The target is aspartate 1-decarboxylase.

Target sequence: MKTFISGKIHRICVTEAELDYIGSVTIDAEIMAEANIEPYERVDVANVTNGERFTTYALPGKKGVFALNGGAARLGRPGDICIVMAYQLAESFPGAPALIIGENNEIVERLHYPLTEPRPIDGPGIDVTVQ

Starting minibinder sequence: HEEEEEEEEEELDPEDREYLRRVVRHLARRRNPGRLFAFLMALLVEQFGMPPKKAWELVMEYIREFLEGSDEEEEEEEEEQ

All structures and binding effects here are model predictions, and experiments might show something different.

## Mutant 1: F39M

F39, on the binder's third helix, rests against a largely nonpolar patch of the target made of A29, M32, A33, P39 and P60. Replacing it with methionine is predicted to be harmful. The model cannot place the mutant with confidence, so there are no new contacts to read. Methionine is still hydrophobic, but a flexible chain probably covers this patch less well than a broad, rigid ring.

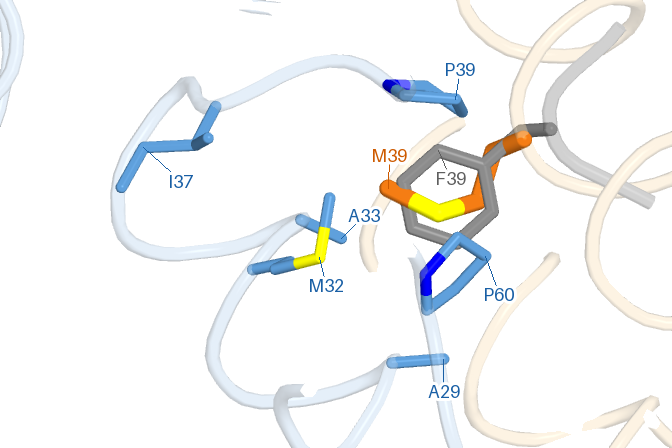
F39M near target A29, M32, A33, P39 and P60, with the old side chain in gray, the new one in orange and the target's residues in blue. Throughout, dashed lines are the polar contacts of just the one model drawn; the discussion ignores those that don't recur across predictions.

## Mutant 2: Q47M

Further along the same helix, the binder's Q47 lies against target T26 and G61. With methionine here, the design ranks worse than the parent sequence, and its docking is uncertain. Trading the amide for a nonpolar chain of similar length seems to bring no benefit, though the reason is not visible.

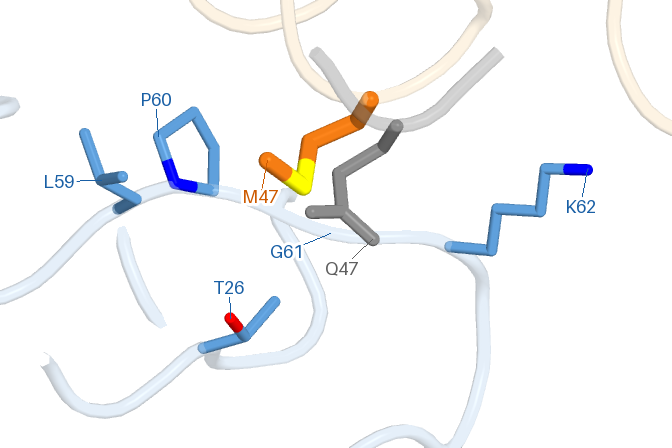
Q47M beside target T26, P60, G61 and K62.

## Mutant 3: F48Q

The binder's F48 leans on a single target residue, K62. Glutamine in its place ranks far worse, and no reliable complex emerges. An aromatic ring suits both the hydrocarbon stem and the charged tip of a lysine, so this contact may matter more than its size suggests. The ring could also help hold the binder's own helices together.

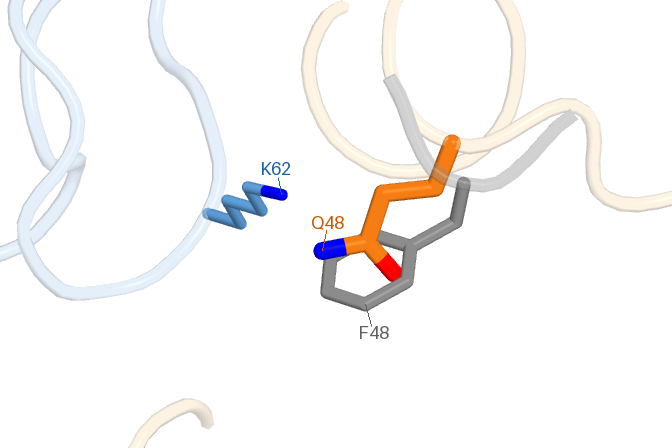
F48Q next to target K62.

## Mutant 4: L43S

L43 of the binder sits against target A29, P60 and G61, close to the patch under F39. The change to serine is predicted to be very harmful, and the binding mode becomes uncertain. These target residues offer little side-chain bulk, so the binder has to supply it. A small, polar serine would probably leave a gap.

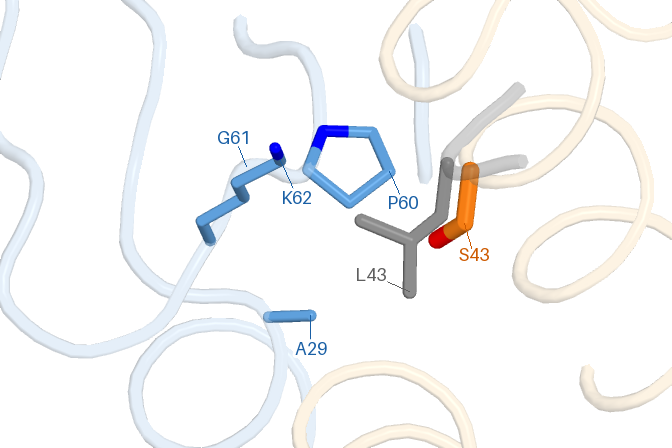
L43S among target A29, P60, G61 and K62.

## Mutant 5: V23H

On the binder's second helix, V23 touches target A29 and E30. The histidine mutant ranks far worse. It has no trustworthy placement on the target, but a plausible reading is that the larger, polar ring does not fit where a compact valine lies against the target's helix.

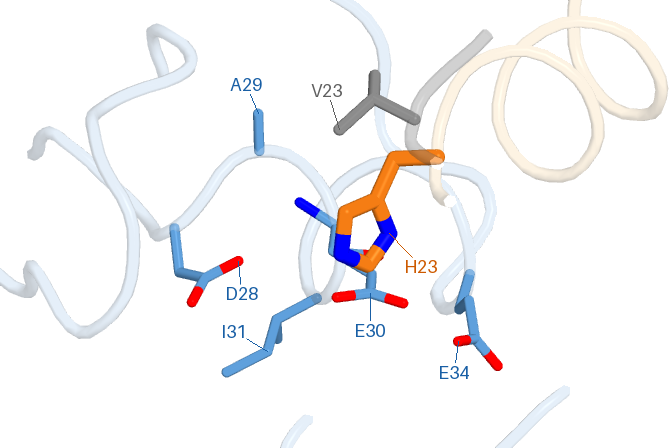
V23H near target A29 and E30, with the mutant laid onto the earlier design's pose.

## Mutant 6: R30I

R30, also on the binder's second helix, makes a hydrogen bond to N36 in a target loop. Isoleucine here is predicted to be harmful, and the model is unsure how the mutant docks. A short hydrocarbon side chain cannot make that bond, which may account for the setback.

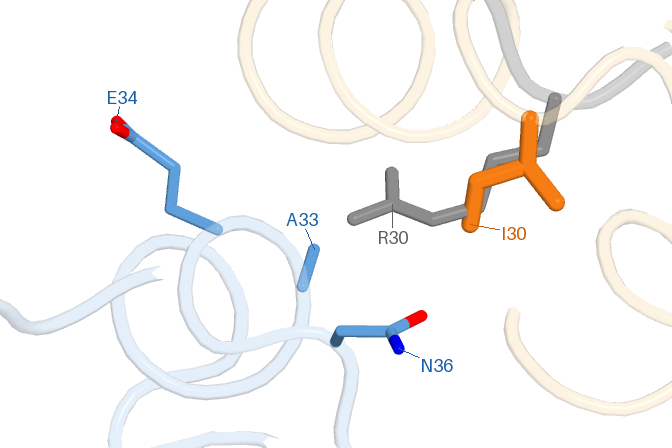
R30I near target A33, E34 and N36.

## Mutant 7: A42V

The binder's A42, a helical turn from F39, touches only target P60. Valine is predicted to be helpful, and this mutant becomes the parent sequence. V42 keeps the contact with P60 and also reaches target P39. The added methyl groups probably fill spare room against the proline rings, extending the nonpolar contact.

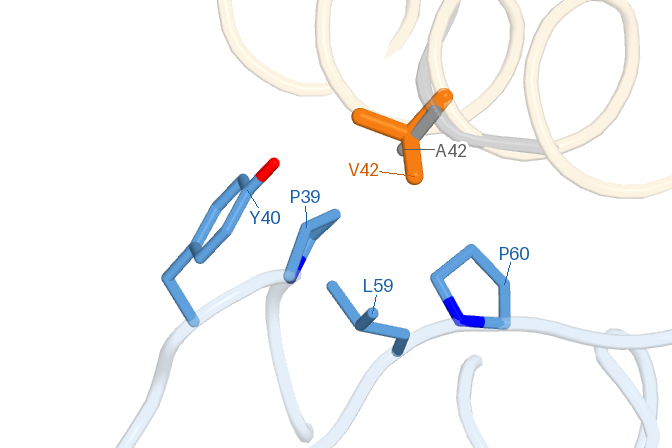
A42V beside target P39, Y40, L59 and P60.

## Mutant 8: Y19I

Y19, on the binder's second helix, lies against target D28, A29, K62 and K63. It hydrogen-bonds to D28 and to the backbone of A29, E30, G61 and K63. With isoleucine in its place, the design ranks far worse than the parent sequence.

I19 touches only A29 and K63, and all of those hydrogen bonds are gone. Elsewhere, binder H26 leaves target E30 for A33 and loses its hydrogen bond to E34, while binder D16 gains a salt bridge with target K62. The new contacts evidently do not compensate. This site seems to need tyrosine's combination of a long, flat surface and a polar tip.

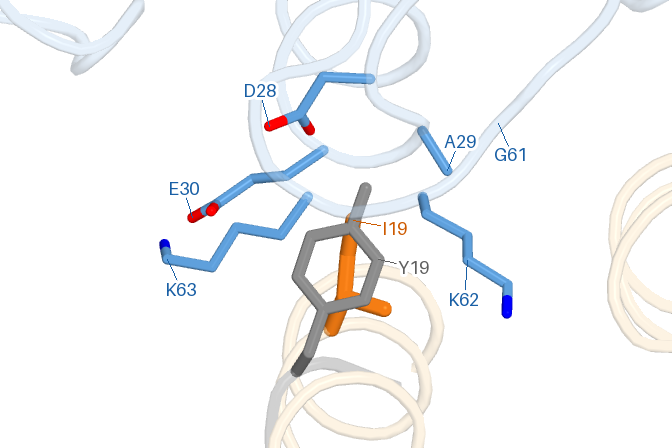
Y19I among target D28, A29, E30, G61, K62 and K63.

## Mutant 9: Q47L

In the current parent sequence, the binder's Q47 touches only target G61. Leucine is predicted to be very harmful. L47 keeps G61 and adds K62, so the contacts alone do not explain the result. Taken with the methionine mutant, it suggests that nonpolar bulk is unwelcome beside this target loop.

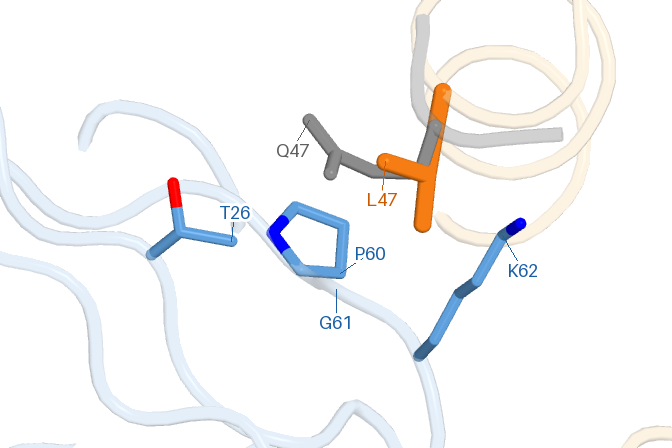
Q47L beside target T26, P60, G61 and K62.

## Mutant 10: H26N

The binder's H26 lies against E30 and E34 on the target's helix and hydrogen-bonds to both. Asparagine ranks worse. N26 holds on to E34 but loses E30, and binder R30 slips away from target N36. The smaller amide is probably less able than the histidine ring to span the acidic pair.

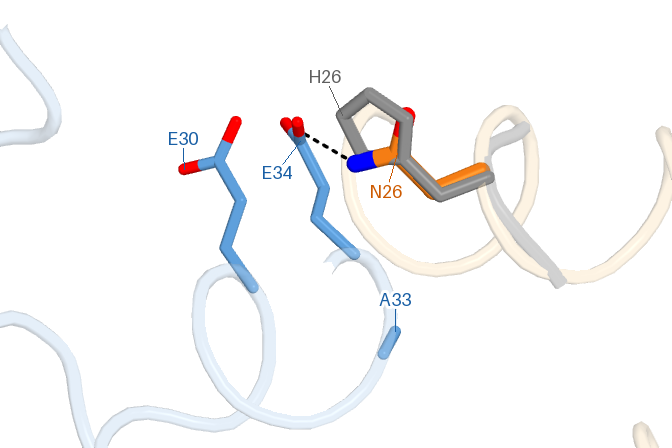
H26N facing target E30, A33 and E34.

## Mutant 11: Q47V

This edit puts a shorter, branched side chain in place of the binder's Q47, which touches target G61. It is predicted to be harmful. Like leucine, V47 contacts G61 and K62, and binder Y19 loses its hydrogen bond to the backbone of target K63. A nonpolar group here may nudge the loop that Y19 also uses, so an added contact need not be a gain.

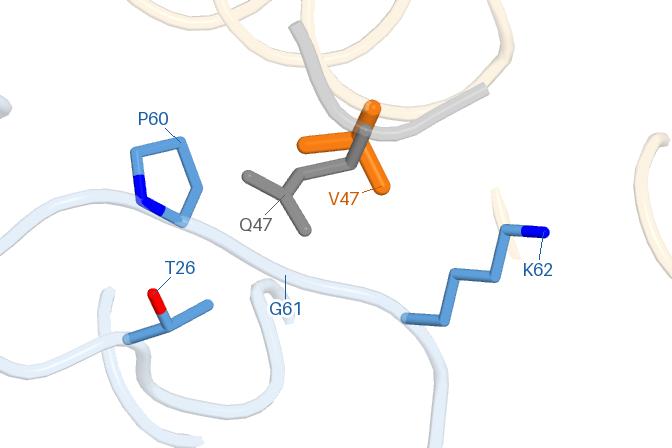
Q47V near target T26, P60, G61 and K62.

## Mutant 12: L43F

Here phenylalanine replaces the binder's L43, which sits against target A29, P60 and G61. The mutant ranks far worse. F43 touches the same residues, and binder V42 picks up target Y40, but binder Y19 no longer rests against target D28 or bonds to the backbone of K63. The larger ring probably crowds the site and shifts Y19. Since serine also does badly, the position appears to need something close to leucine's size.

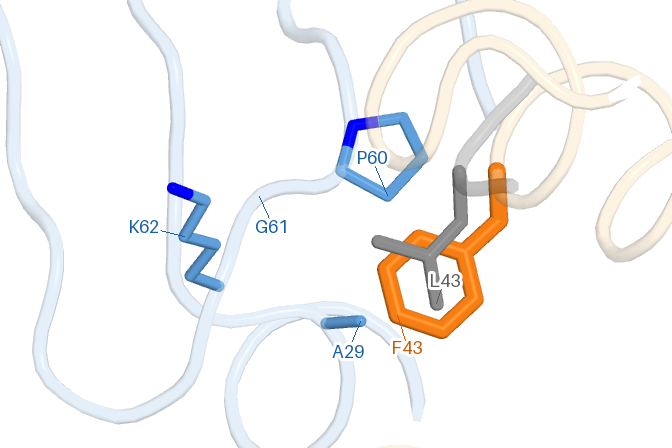
L43F among target A29, P60, G61 and K62.

## Mutant 13: F39T

Threonine takes the place of the binder's F39, the ring covering target A29, M32, A33, P39 and P60. The edit is predicted to be harmful. T39 reaches only P60. Binder Y19 loses its packing against target A29 and its bond to the K63 backbone, and binder R30 loses target N36, while the backbone of binder Q47 gains a hydrogen bond to target K62. Leaving most of the nonpolar patch uncovered is the likely cost.

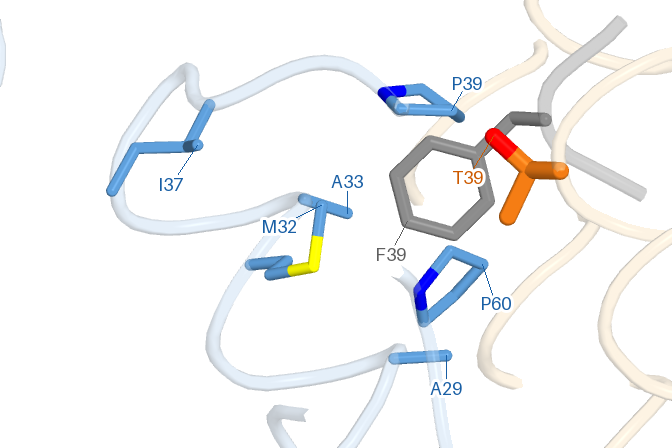
F39T near target A29, M32, A33, P39 and P60.

## Mutant 14: Q47G

Glycine removes the side chain of the binder's Q47, and with it the group lying against target G61. This ranks better, and it is carried forward alongside A42V. G47 only grazes target P60, G61 and K62. Binder V42 gains a contact with target Y40, while binder R30 loses its contact with N36.

Glycine usually destabilizes a helix, but here the freed space may let the binder settle more comfortably against the target loop. That would fit the poorer results with methionine, leucine and valine.

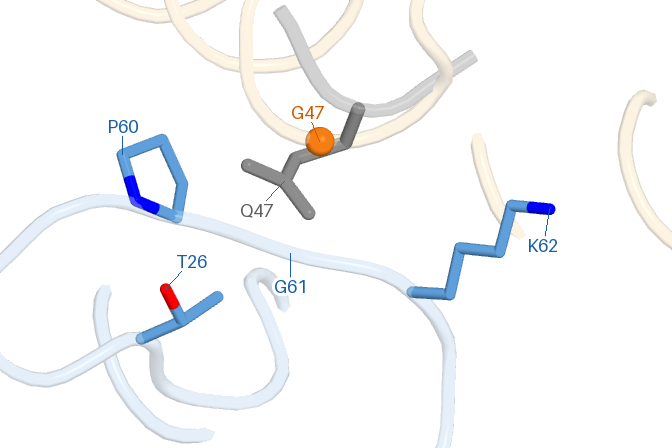
Q47G beside target T26, P60, G61 and K62.

## Mutant 15: R22N

The binder's R22 lies along target E30 and forms a salt bridge with it, though it also sits near the positive charge of target K63. Asparagine is predicted to be harmful. N22 is neutral and short, and it hardly reaches E30. Losing the salt bridge and the packing apparently outweighs any relief from repulsion by K63.

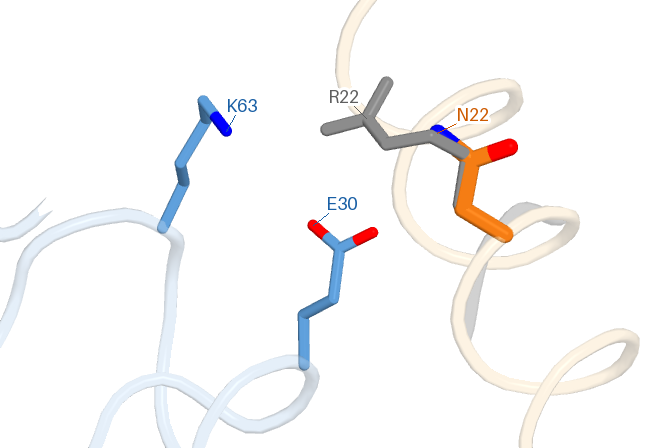
R22N near target E30 and K63.

## Mutant 16: Q81D

Q81 is the binder's C-terminal residue, in a loop with no lasting contact with the target. Aspartate is predicted to be harmless, ranking about level with the parent sequence, and the edit is not kept. D81 does not engage the target either, so an extra negative charge on an already acidic tail probably changes little.

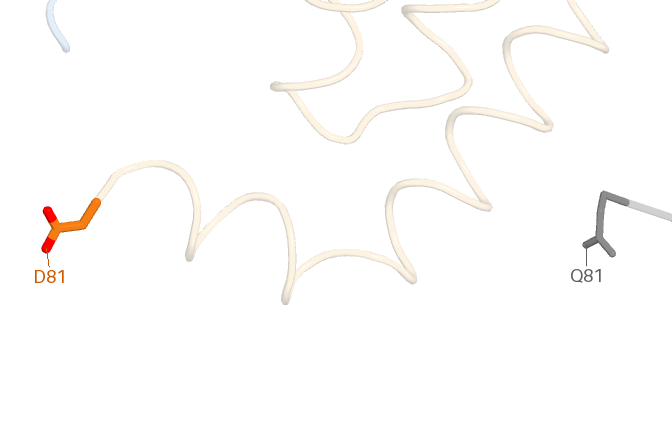
Q81D, with the old binder laid onto the new pose and no target residue close enough to be drawn.

## Mutant 17: E46H

E46, on the binder's third helix, hydrogen-bonds to target Y40 in the starting design but has no persistent target contact in the current parent sequence. Histidine is predicted to be helpful, and it joins A42V and Q47G.

H46 makes a hydrogen bond to target T26 and rests against L59, both on strands, although binder V42 gives up its contact with target Y40. The imidazole probably suits this mixed surface, offering a nitrogen to the threonine and a flat face to the leucine.

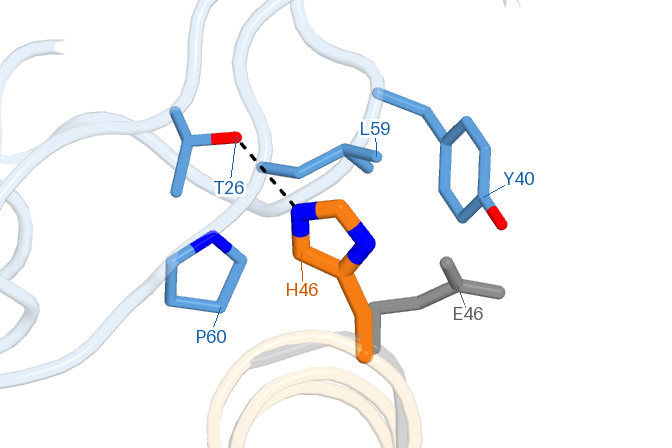
E46H beside target T26, Y40, L59 and P60.

## Mutant 18: V23M

Methionine lengthens the side chain at the binder's V23, which touches target A29 and E30. The mutant ranks worse than the parent sequence. M23 keeps both contacts, but its neighbors suffer: binder Y19 loses its packing against target D28 and its bond to the K63 backbone, and binder R22 no longer lies along E30. As with histidine, the likely trouble is too much side chain for a tight spot.

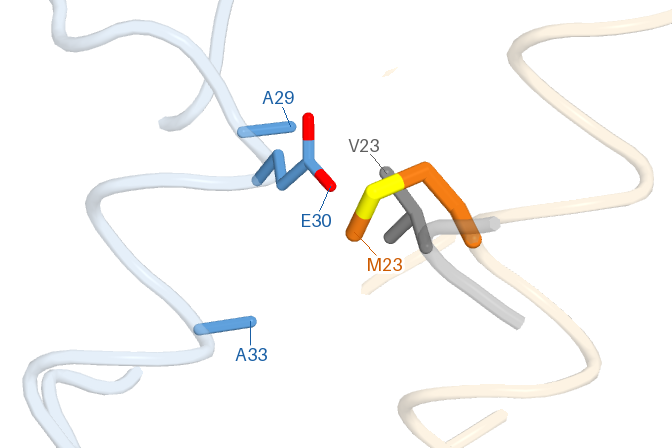
V23M facing target A29, E30 and A33.

## Mutant 19: F39W

Tryptophan enlarges the ring at the binder's F39, over target A29, M32, A33, P39 and P60. The edit is predicted to be harmless, with about the same rank as the parent sequence, and F39 stays. W39 covers the same patch and also touches and hydrogen-bonds to target E38, with no clear net gain. Set beside methionine and threonine, this suggests that what matters here is a broad aromatic face.

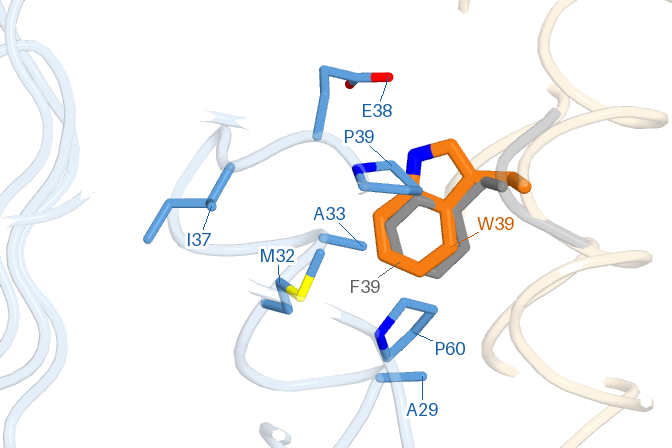
F39W near target A29, M32, A33, E38, P39 and P60.

## The final design

The best design carries A42V+E46H+Q47G. It ranks far better than the starting design, and its interface is predicted with confidence.

Final sequence: HEEEEEEEEEELDPEDREYLRRVVRHLARRRNPGRLFAFLMVLLVHGFGMPPKKAWELVMEYIREFLEGSDEEEEEEEEEQ

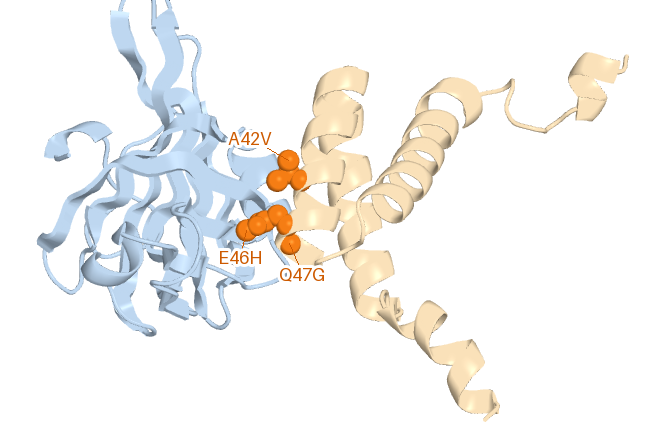
The whole final complex, with the target in pale blue, the binder in pale orange and the side chains that differ from the start as orange spheres.

## What this target wants

The predictions favor a closely fitted nonpolar center on the binder's third helix. Position 39 does best with an aromatic ring, phenylalanine or tryptophan, over target A29, M32, A33, P39 and P60. Valine at 42 fits against the prolines, and leucine at 43 fits against A29, P60 and G61. Beside them, the preferred residues are histidine at 46 for target T26 and L59, glycine at 47 next to the G61 loop, and phenylalanine at 48 against K62.

On the binder's second helix, the predictions favor tyrosine at 19, with its hydrogen bonds to target D28 and the nearby backbone, and a compact valine at 23. Arginine at 22 and histidine at 26 suit the acidic E30 and E34, although H26 only rests against E34 in the final model. Arginine is also preferred to isoleucine at 30, even though its contact with target N36 does not persist. Binder L27 against target A33 and the salt bridge from binder R35 to target E38 are part of the interface but remain untested.

The changes to avoid, on these predictions, are losing the rings at binder positions 19, 39 and 48, shortening the polar side chains at 22 and 26, enlarging 23, making 43 much smaller or larger, and putting a nonpolar side chain at 47. Fit appears to count for more than added contacts, especially where extra bulk disturbs the binder's Y19.